The target was a DUF551 domain-containing protein.

Target sequence: MINRIKLEHILEYARQQRHIGQHCKIPPGDMVEIMEIAMRKAGNSPVTPDGWISCSERMPNTKTAVLVAVEFDRKGDWRMKWATYIPGHPDANDGWIIPGASWKPSHWMPLPEPPQEVNRG

Starting minibinder sequence: GEPSEIETSTLLVILKDGGKEKEAYIELQSEIDKDGKEIRRLRFYAYNGKVTKEEIKEALEEAKKQMIAIAEIAKKTGVKMDPEMAKIAKELLN

Here is the predicted structure of the unmutated complex.
Amino acid sequence: MINRIKLEHILEYARQQRHIGQHCKIPPGDMVEIMEIAMRKAGNSPVTPDGWISCSERMPNTKTAVLVAVEFDRKGDWRMKWATYIPGHPDANDGWIIPGASWKPSHWMPLPEPPQEVNRG
Amino acid sequence: GEPSEIETSTLLVILKDGGKEKEAYIELQSEIDKDGKEIRRLRFYAYNGKVTKEEIKEALEEAKKQMIAIAEIAKKTGVKMDPEMAKIAKELLN
């Protein structure tokens, strides 16, 4: 198993080779272990669903209804609900008010084409 | 009947009237009756007031369009509607 110190050496070597435009010579066993670690991390990394905004990047305007999303059970079971972001509200969970739920959303997006109407009575 | 759970989901609809905005809400109430059957009810009202029948009709049509768009997002992205949200979609689109 590649330890952290060995990974740091390989990274430093690879950076130096890139700087001088040279190919890296890395033993195949080490390359396999590095790729296995990277694939495991990619499988564990939060994947931003297409069109959704990560809460770690930016939050929506406050008091505006949005869609929020969170992954359930670490099986790729993503679900959405309506929510409003109101940080500081006493009933908020981590700034969110979500009807019927106490999720910790990881992503959000604007409601698609919010309903708007001009009444001509 | 049974004092079972009443779950409420609310969708905010913005109605514009002559350059002014009127907030209206579509509320789905879901409750389990004494026979274990789900009773669902859509309610529509304006903030601090009443809405006209025409306003309700227009808001429901806009809400239907929004739910169709949300359903397409769910299909394309693999982010599924929560079960309560899916029930509201069913009620609006049927």

Every structure and outcome described here was predicted by computation, and none was measured.

The first trial made the binder edits E62->K/M85->D. E62 had no stable target contact, while M85, in the second helix, packed against target M80, K81 and W82. The variant ranked far worse. The pose shifted, and D85 formed a salt bridge with target K81 but left M80 and W82, suggesting that a charge pair was a poor substitute for nonpolar packing.

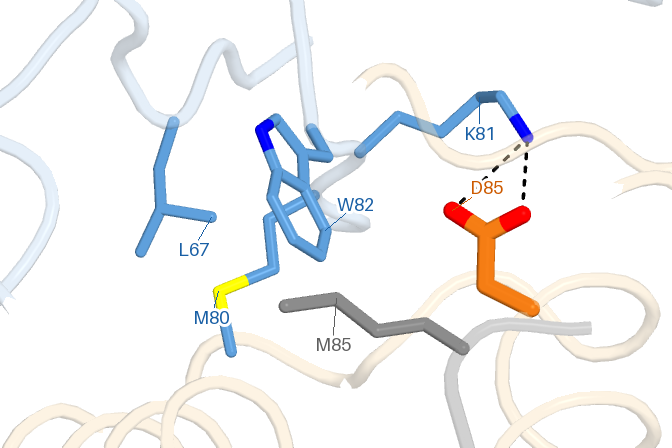
Binder M85->D near target M80, K81 and W82, with the old side chain gray, the new one orange and target residues blue. Here and below, any dashes link polar atoms that lie close in one sampled model; the text goes by what most predictions agree on, which may be fewer bonds.

In I70->T/E84->D, the first-helix residue I70 had rested on target L67, M80 and P112, and E84 had grazed K81. The modelled interface deteriorated. D84 gained a salt bridge to target K81, but T70 retained only L67, probably being too small and polar for this hydrophobic patch.

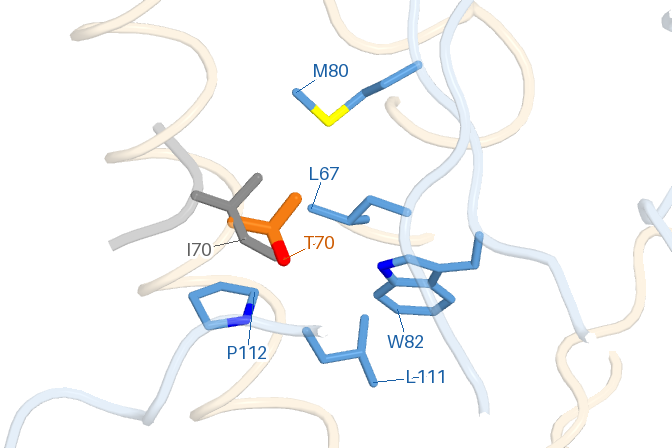
Binder I70->T near target L67, M80 and P112.

A59->L/E84->D paired the same shortening of E84 with an edit at a helix position lacking steady target contact. The ranking was essentially unchanged. The salt bridge to target K81 recurred, L59 found no partner, and binder Q66 lost target L111. This pointed to T70 as the previous trial's likelier liability.

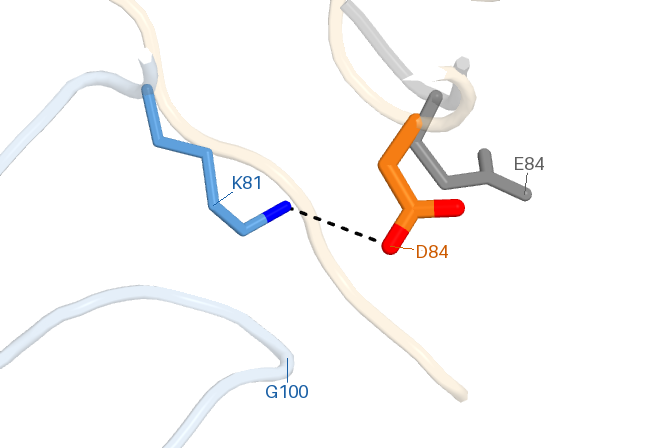
Binder E84->D near target K81 and G100.

D17->E/G78->N altered a strand residue with no lasting target contact and a loop glycine that brushed target W78. The variant ranked about level with the running best. Neither replacement engaged the target further, although binder T77 gained a hydrogen bond to target W52. The starting design was retained.

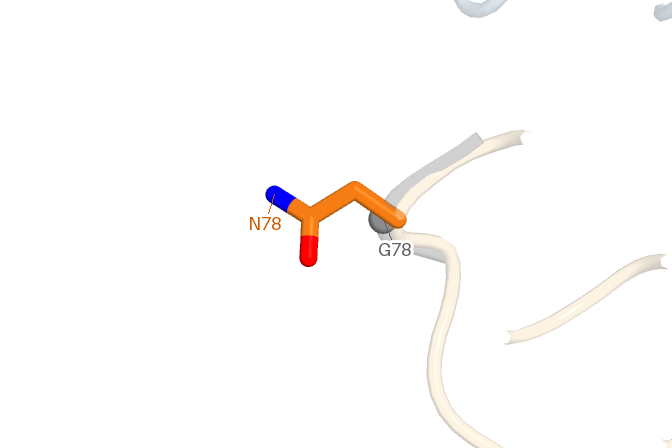
Binder G78->N, with no target residue close enough to be drawn.

Q66->E/K80->Y replaced a glutamine lying against target L111 and a loop lysine that formed a salt bridge with D77 and backbone hydrogen bonds with W78 and M80. The result was far inferior by the score. No reliable pose emerged, so the lost salt bridge and the new charge beside a leucine both remained possible causes.

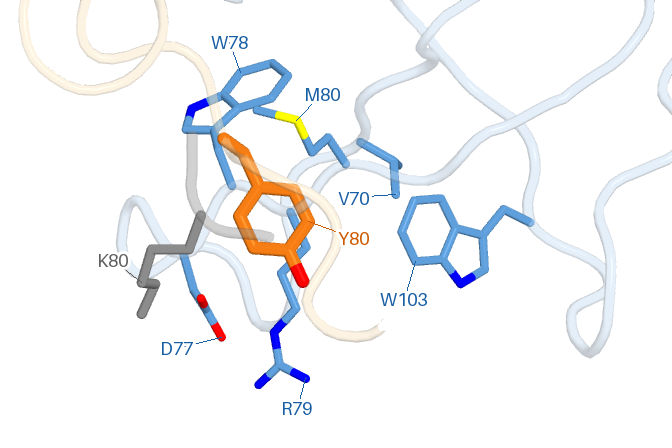
Binder K80->Y laid onto the earlier pose, near target D77, W78, R79 and M80.

K65->A/I73->F concerned the first helix, where K65 had no steady partner and I73 packed on target W52, M109 and P112. The modelled interface improved, and this variant became the running best. F73 kept those contacts and added target L67 and M80, while A65 skimmed P114 and P115. The pose shifted, bringing binder S9, L12 and I14 against target G100, I97 and K63, respectively. The larger ring plausibly filled the hydrophobic patch more completely, although neither edit was tested alone.

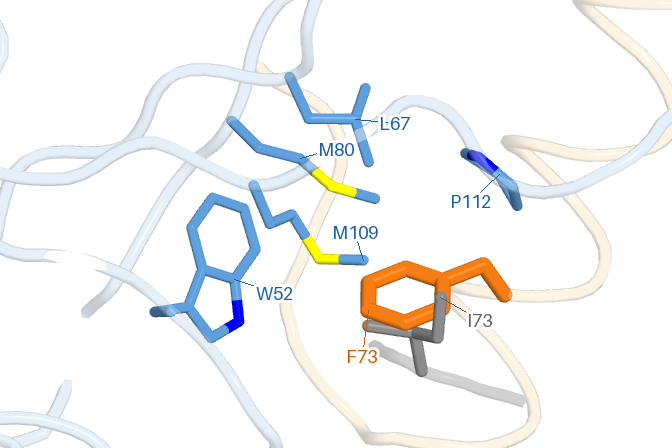
Binder I73->F among target W52, L67, M80, M109 and P112.

On this new background, E7->P/M85->A changed a first-strand residue without stable target contact and the methionine now touching target K81, W82 and P99. The design ranked much worse. A85 no longer reached P99, and binder S9, I14 and Y25 lost their partners. Alanine may have left a gap, and proline, lacking an amide hydrogen, may have disturbed the strand.

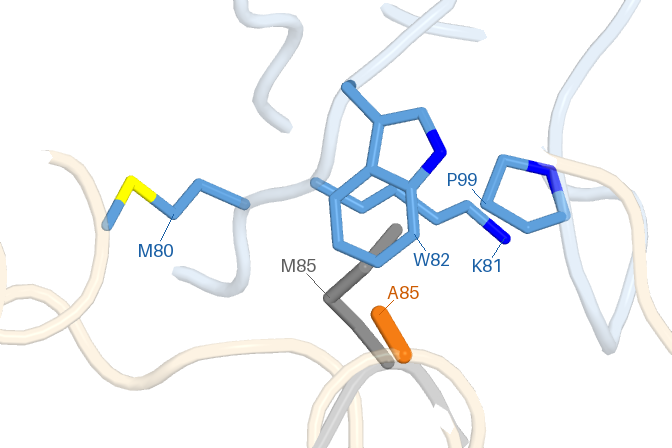
Binder M85->A near target K81, W82 and P99.

E7->P/M81->L combined that proline with an edit to a loop methionine that only grazed target M80. The variant was far inferior by the score and could not be placed confidently. The proline was common to both setbacks, but its role was not isolated.

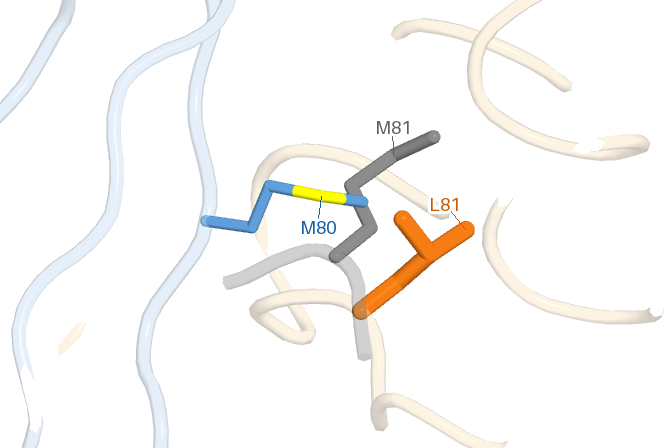
Binder M81->L beside target M80.

In E58->A/M85->R, E58 had formed a salt bridge with target R120, and M85 had packed on K81, W82 and P99. These edits were expected to reduce affinity greatly. No dependable pose was obtained; losing the charge pair or placing arginine beside target K81 could each have been responsible.

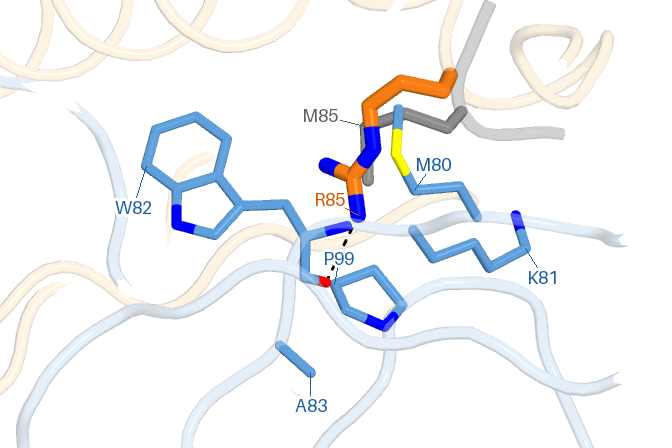
Binder M85->R near target K81, W82 and P99.

Y47->L/D82->V edited loop residues: Y47 lay against target H89 and P90, while D82 packed on K81 and W103 and bonded to M80 backbone to backbone. The modelled interface deteriorated sharply. The binder's position became uncertain, perhaps because an aromatic contact was removed or because branched valine altered the loop.

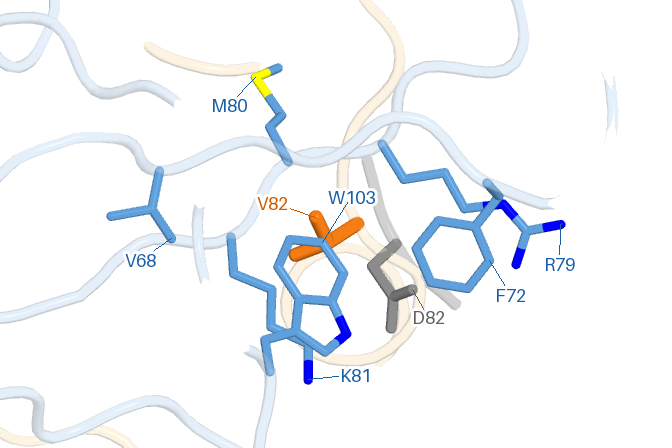
Binder D82->V laid onto the earlier pose, near target M80, K81 and W103.

A63->W/Q66->K changed first-helix residues that both touched target W82; Q66 also contacted L111 and hydrogen-bonded to the P112 backbone. The variant ranked far worse. W63 reached target A65, W82 and L111, but K66 kept only L111, and binder I70 lost W82. The bulky indole may have displaced its neighbors, costing more than it added.

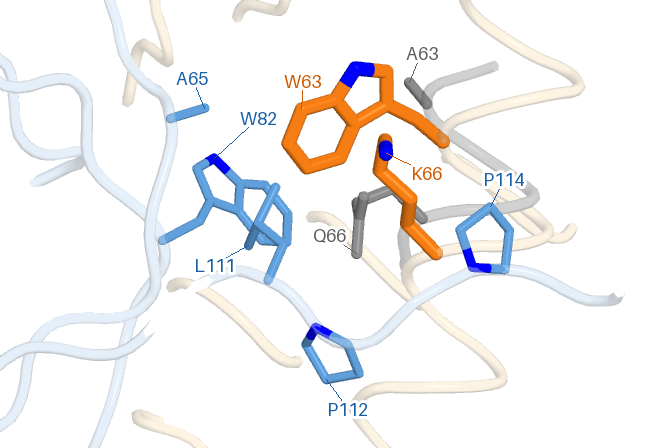
Binder Q66->K and A63->W near target A65, W82, L111 and P112.

I14->H/M85->R replaced a strand isoleucine resting on target K63 and, again, the methionine against K81, W82 and P99. The outcome was far inferior by the score. Although the absence of a trustworthy pose limited interpretation, a repeated setback with R85 was consistent with a preference for nonpolar packing there.

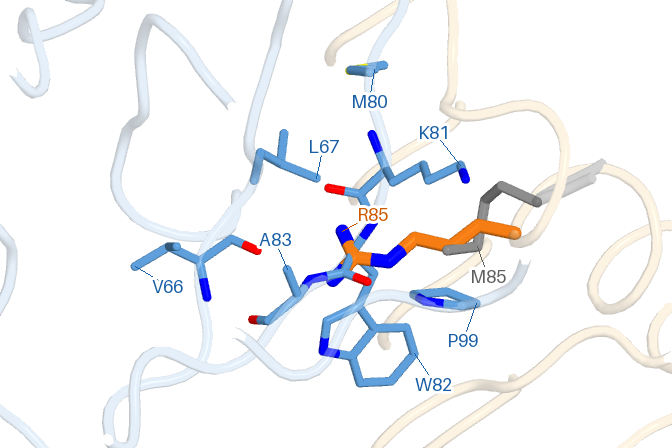
Binder M85->R laid onto the earlier pose, near target K81, W82 and P99.

In L11->H/Y25->F, the strand residue L11 had packed on target W82 and P99, and Y25 had hydrogen-bonded to D91. The pair was predicted to reduce affinity. H11 kept W82 and gained a hydrogen bond to it but lost P99, while F25, lacking the hydroxyl, only brushed target H89 and D91. The new bond apparently did not offset these losses.

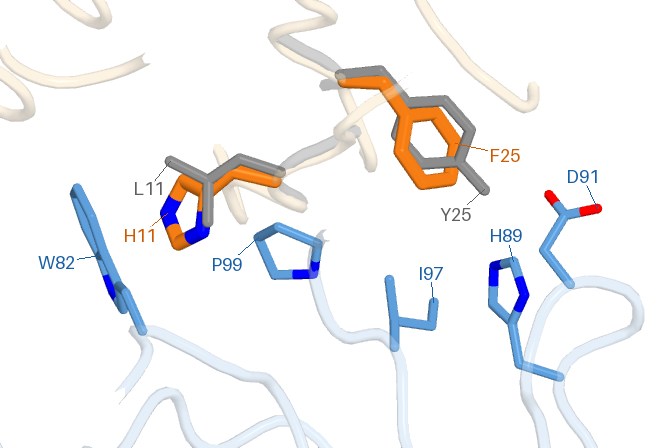
Binder L11->H and Y25->F near target W82, H89, D91 and P99.

L11->F/T77->A changed the same leucine and a helix threonine that by then had no steady target contact. The design ranked much worse. No credible pose was found; one possibility was that a rigid ring fitted poorly against target W82 and P99.

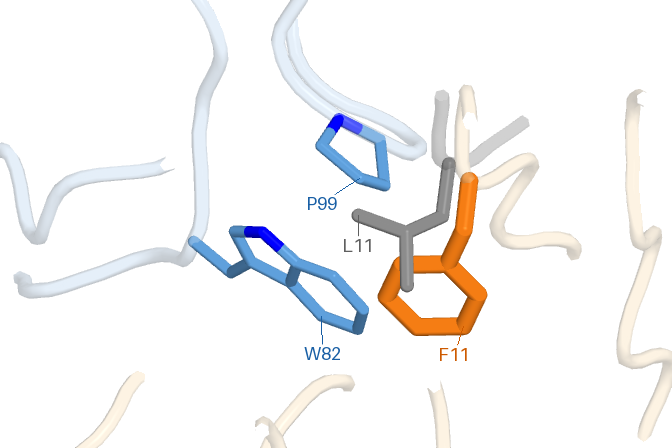
Binder L11->F beside target W82 and P99.

I14->G/A65->W removed the side chain resting on target K63 and enlarged the alanine skimming P114 and P115. The modelled interface deteriorated severely, leaving no confident placement. Glycine could have loosened the strand, or tryptophan could have crowded the target's proline-rich tail.

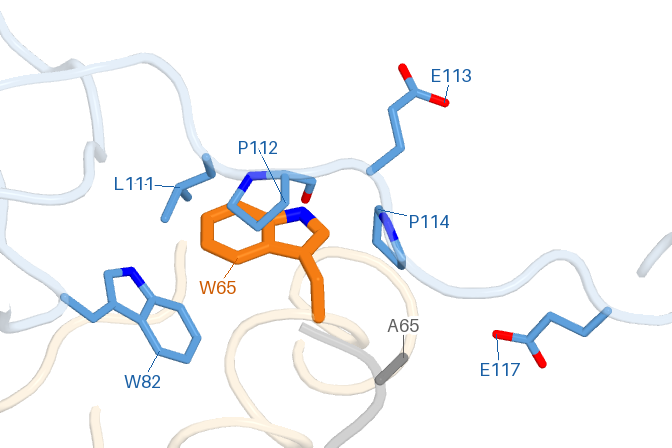
Binder A65->W laid onto the earlier pose, near target P112, E113 and P114.

In T10->R/M81->L, the strand residue T10 had lightly touched the target loop from I97 to G100, and M81 had grazed target M80. The variant was superior by the score and became the running best. R10 formed a salt bridge with target D91, and L81 packed against M80. Charge complementarity and closer nonpolar contact may both have contributed. The tolerance of L81 here also implicated the proline in the earlier E7->P/M81->L result.

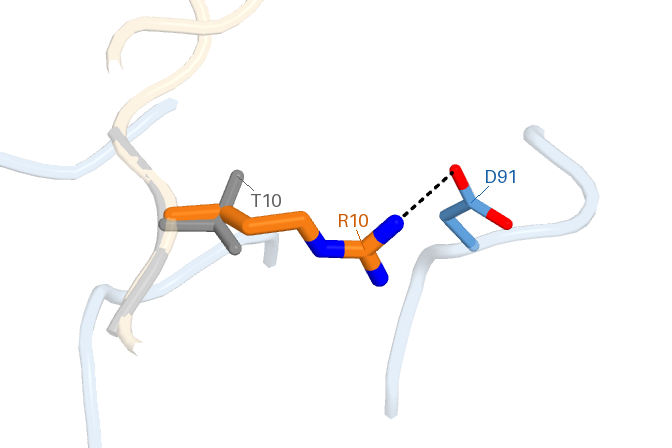
Binder T10->R beside target D91.

I70->T/E84->D was then applied to this design, in which I70 packed on target L67, W82 and P112, and E84 paired with K81 and touched G100 and A101. The variant ranked worse. T70 exchanged its packing for a hydrogen bond to target W82, D84 kept most of the glutamate's contacts, and binder Q66 lost its bond to P112. As before, reduced hydrophobic contact at position 70 was the likelier explanation.

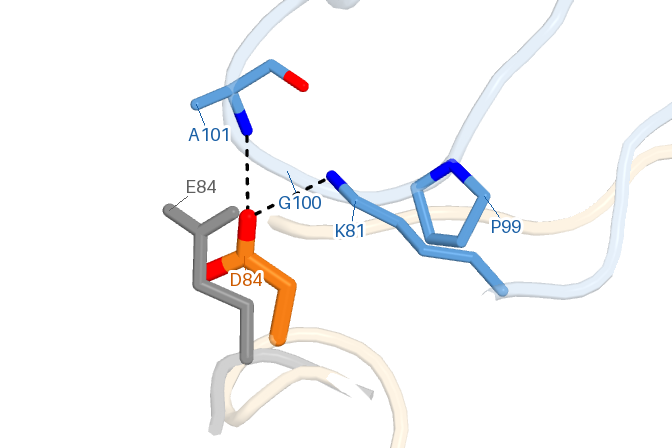
Binder E84->D near target K81, G100 and A101.

The best design overall carried T10->R/K65->A/I73->F/M81->L and ranked far better than the start, with a confidently predicted interface.

Final sequence: GEPSEIETSRLLVILKDGGKEKEAYIELQSEIDKDGKEIRRLRFYAYNGKVTKEEIKEALEEAKAQMIAIAEFAKKTGVKLDPEMAKIAKELLN

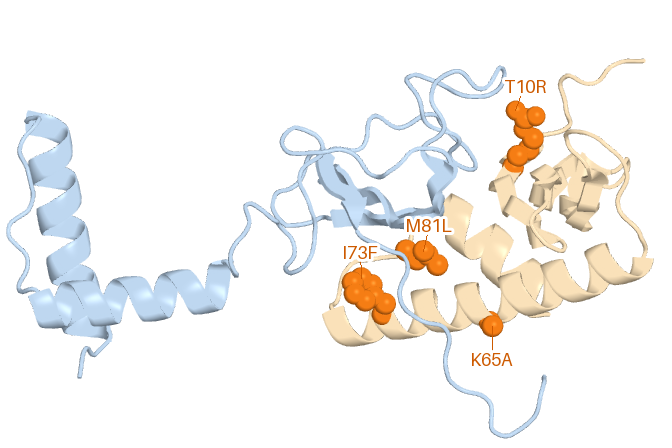
The final complex, with the target pale blue, the binder pale orange and side chains differing from the start as orange spheres.

Taken together, the predictions favored a hydrophobic core on the binder: an aromatic ring at 73 against target W52, L67, M80, M109 and P112, isoleucine at 70, and leucine at 11 and methionine at 85 against target W82 and P99. The binder loop from 79 to 82 added nonpolar packing and backbone hydrogen bonds along target W78 to M80. Around this core, the preferred design placed arginine at 10 and tyrosine at 25 toward target D91, glutamine at 66 toward the P112 backbone, and acidic residues at 21, 23 and 84 toward target K63 and K81.

With the caveat that edits always came in pairs, the predictions disfavored charged or small residues at binder position 85, threonine at 70, rings at 11, histidine or glycine at 14, proline at 7, and tryptophan at 63 or 65. New polar bonds appeared useful when they supplemented the nonpolar packing, but not when they replaced it.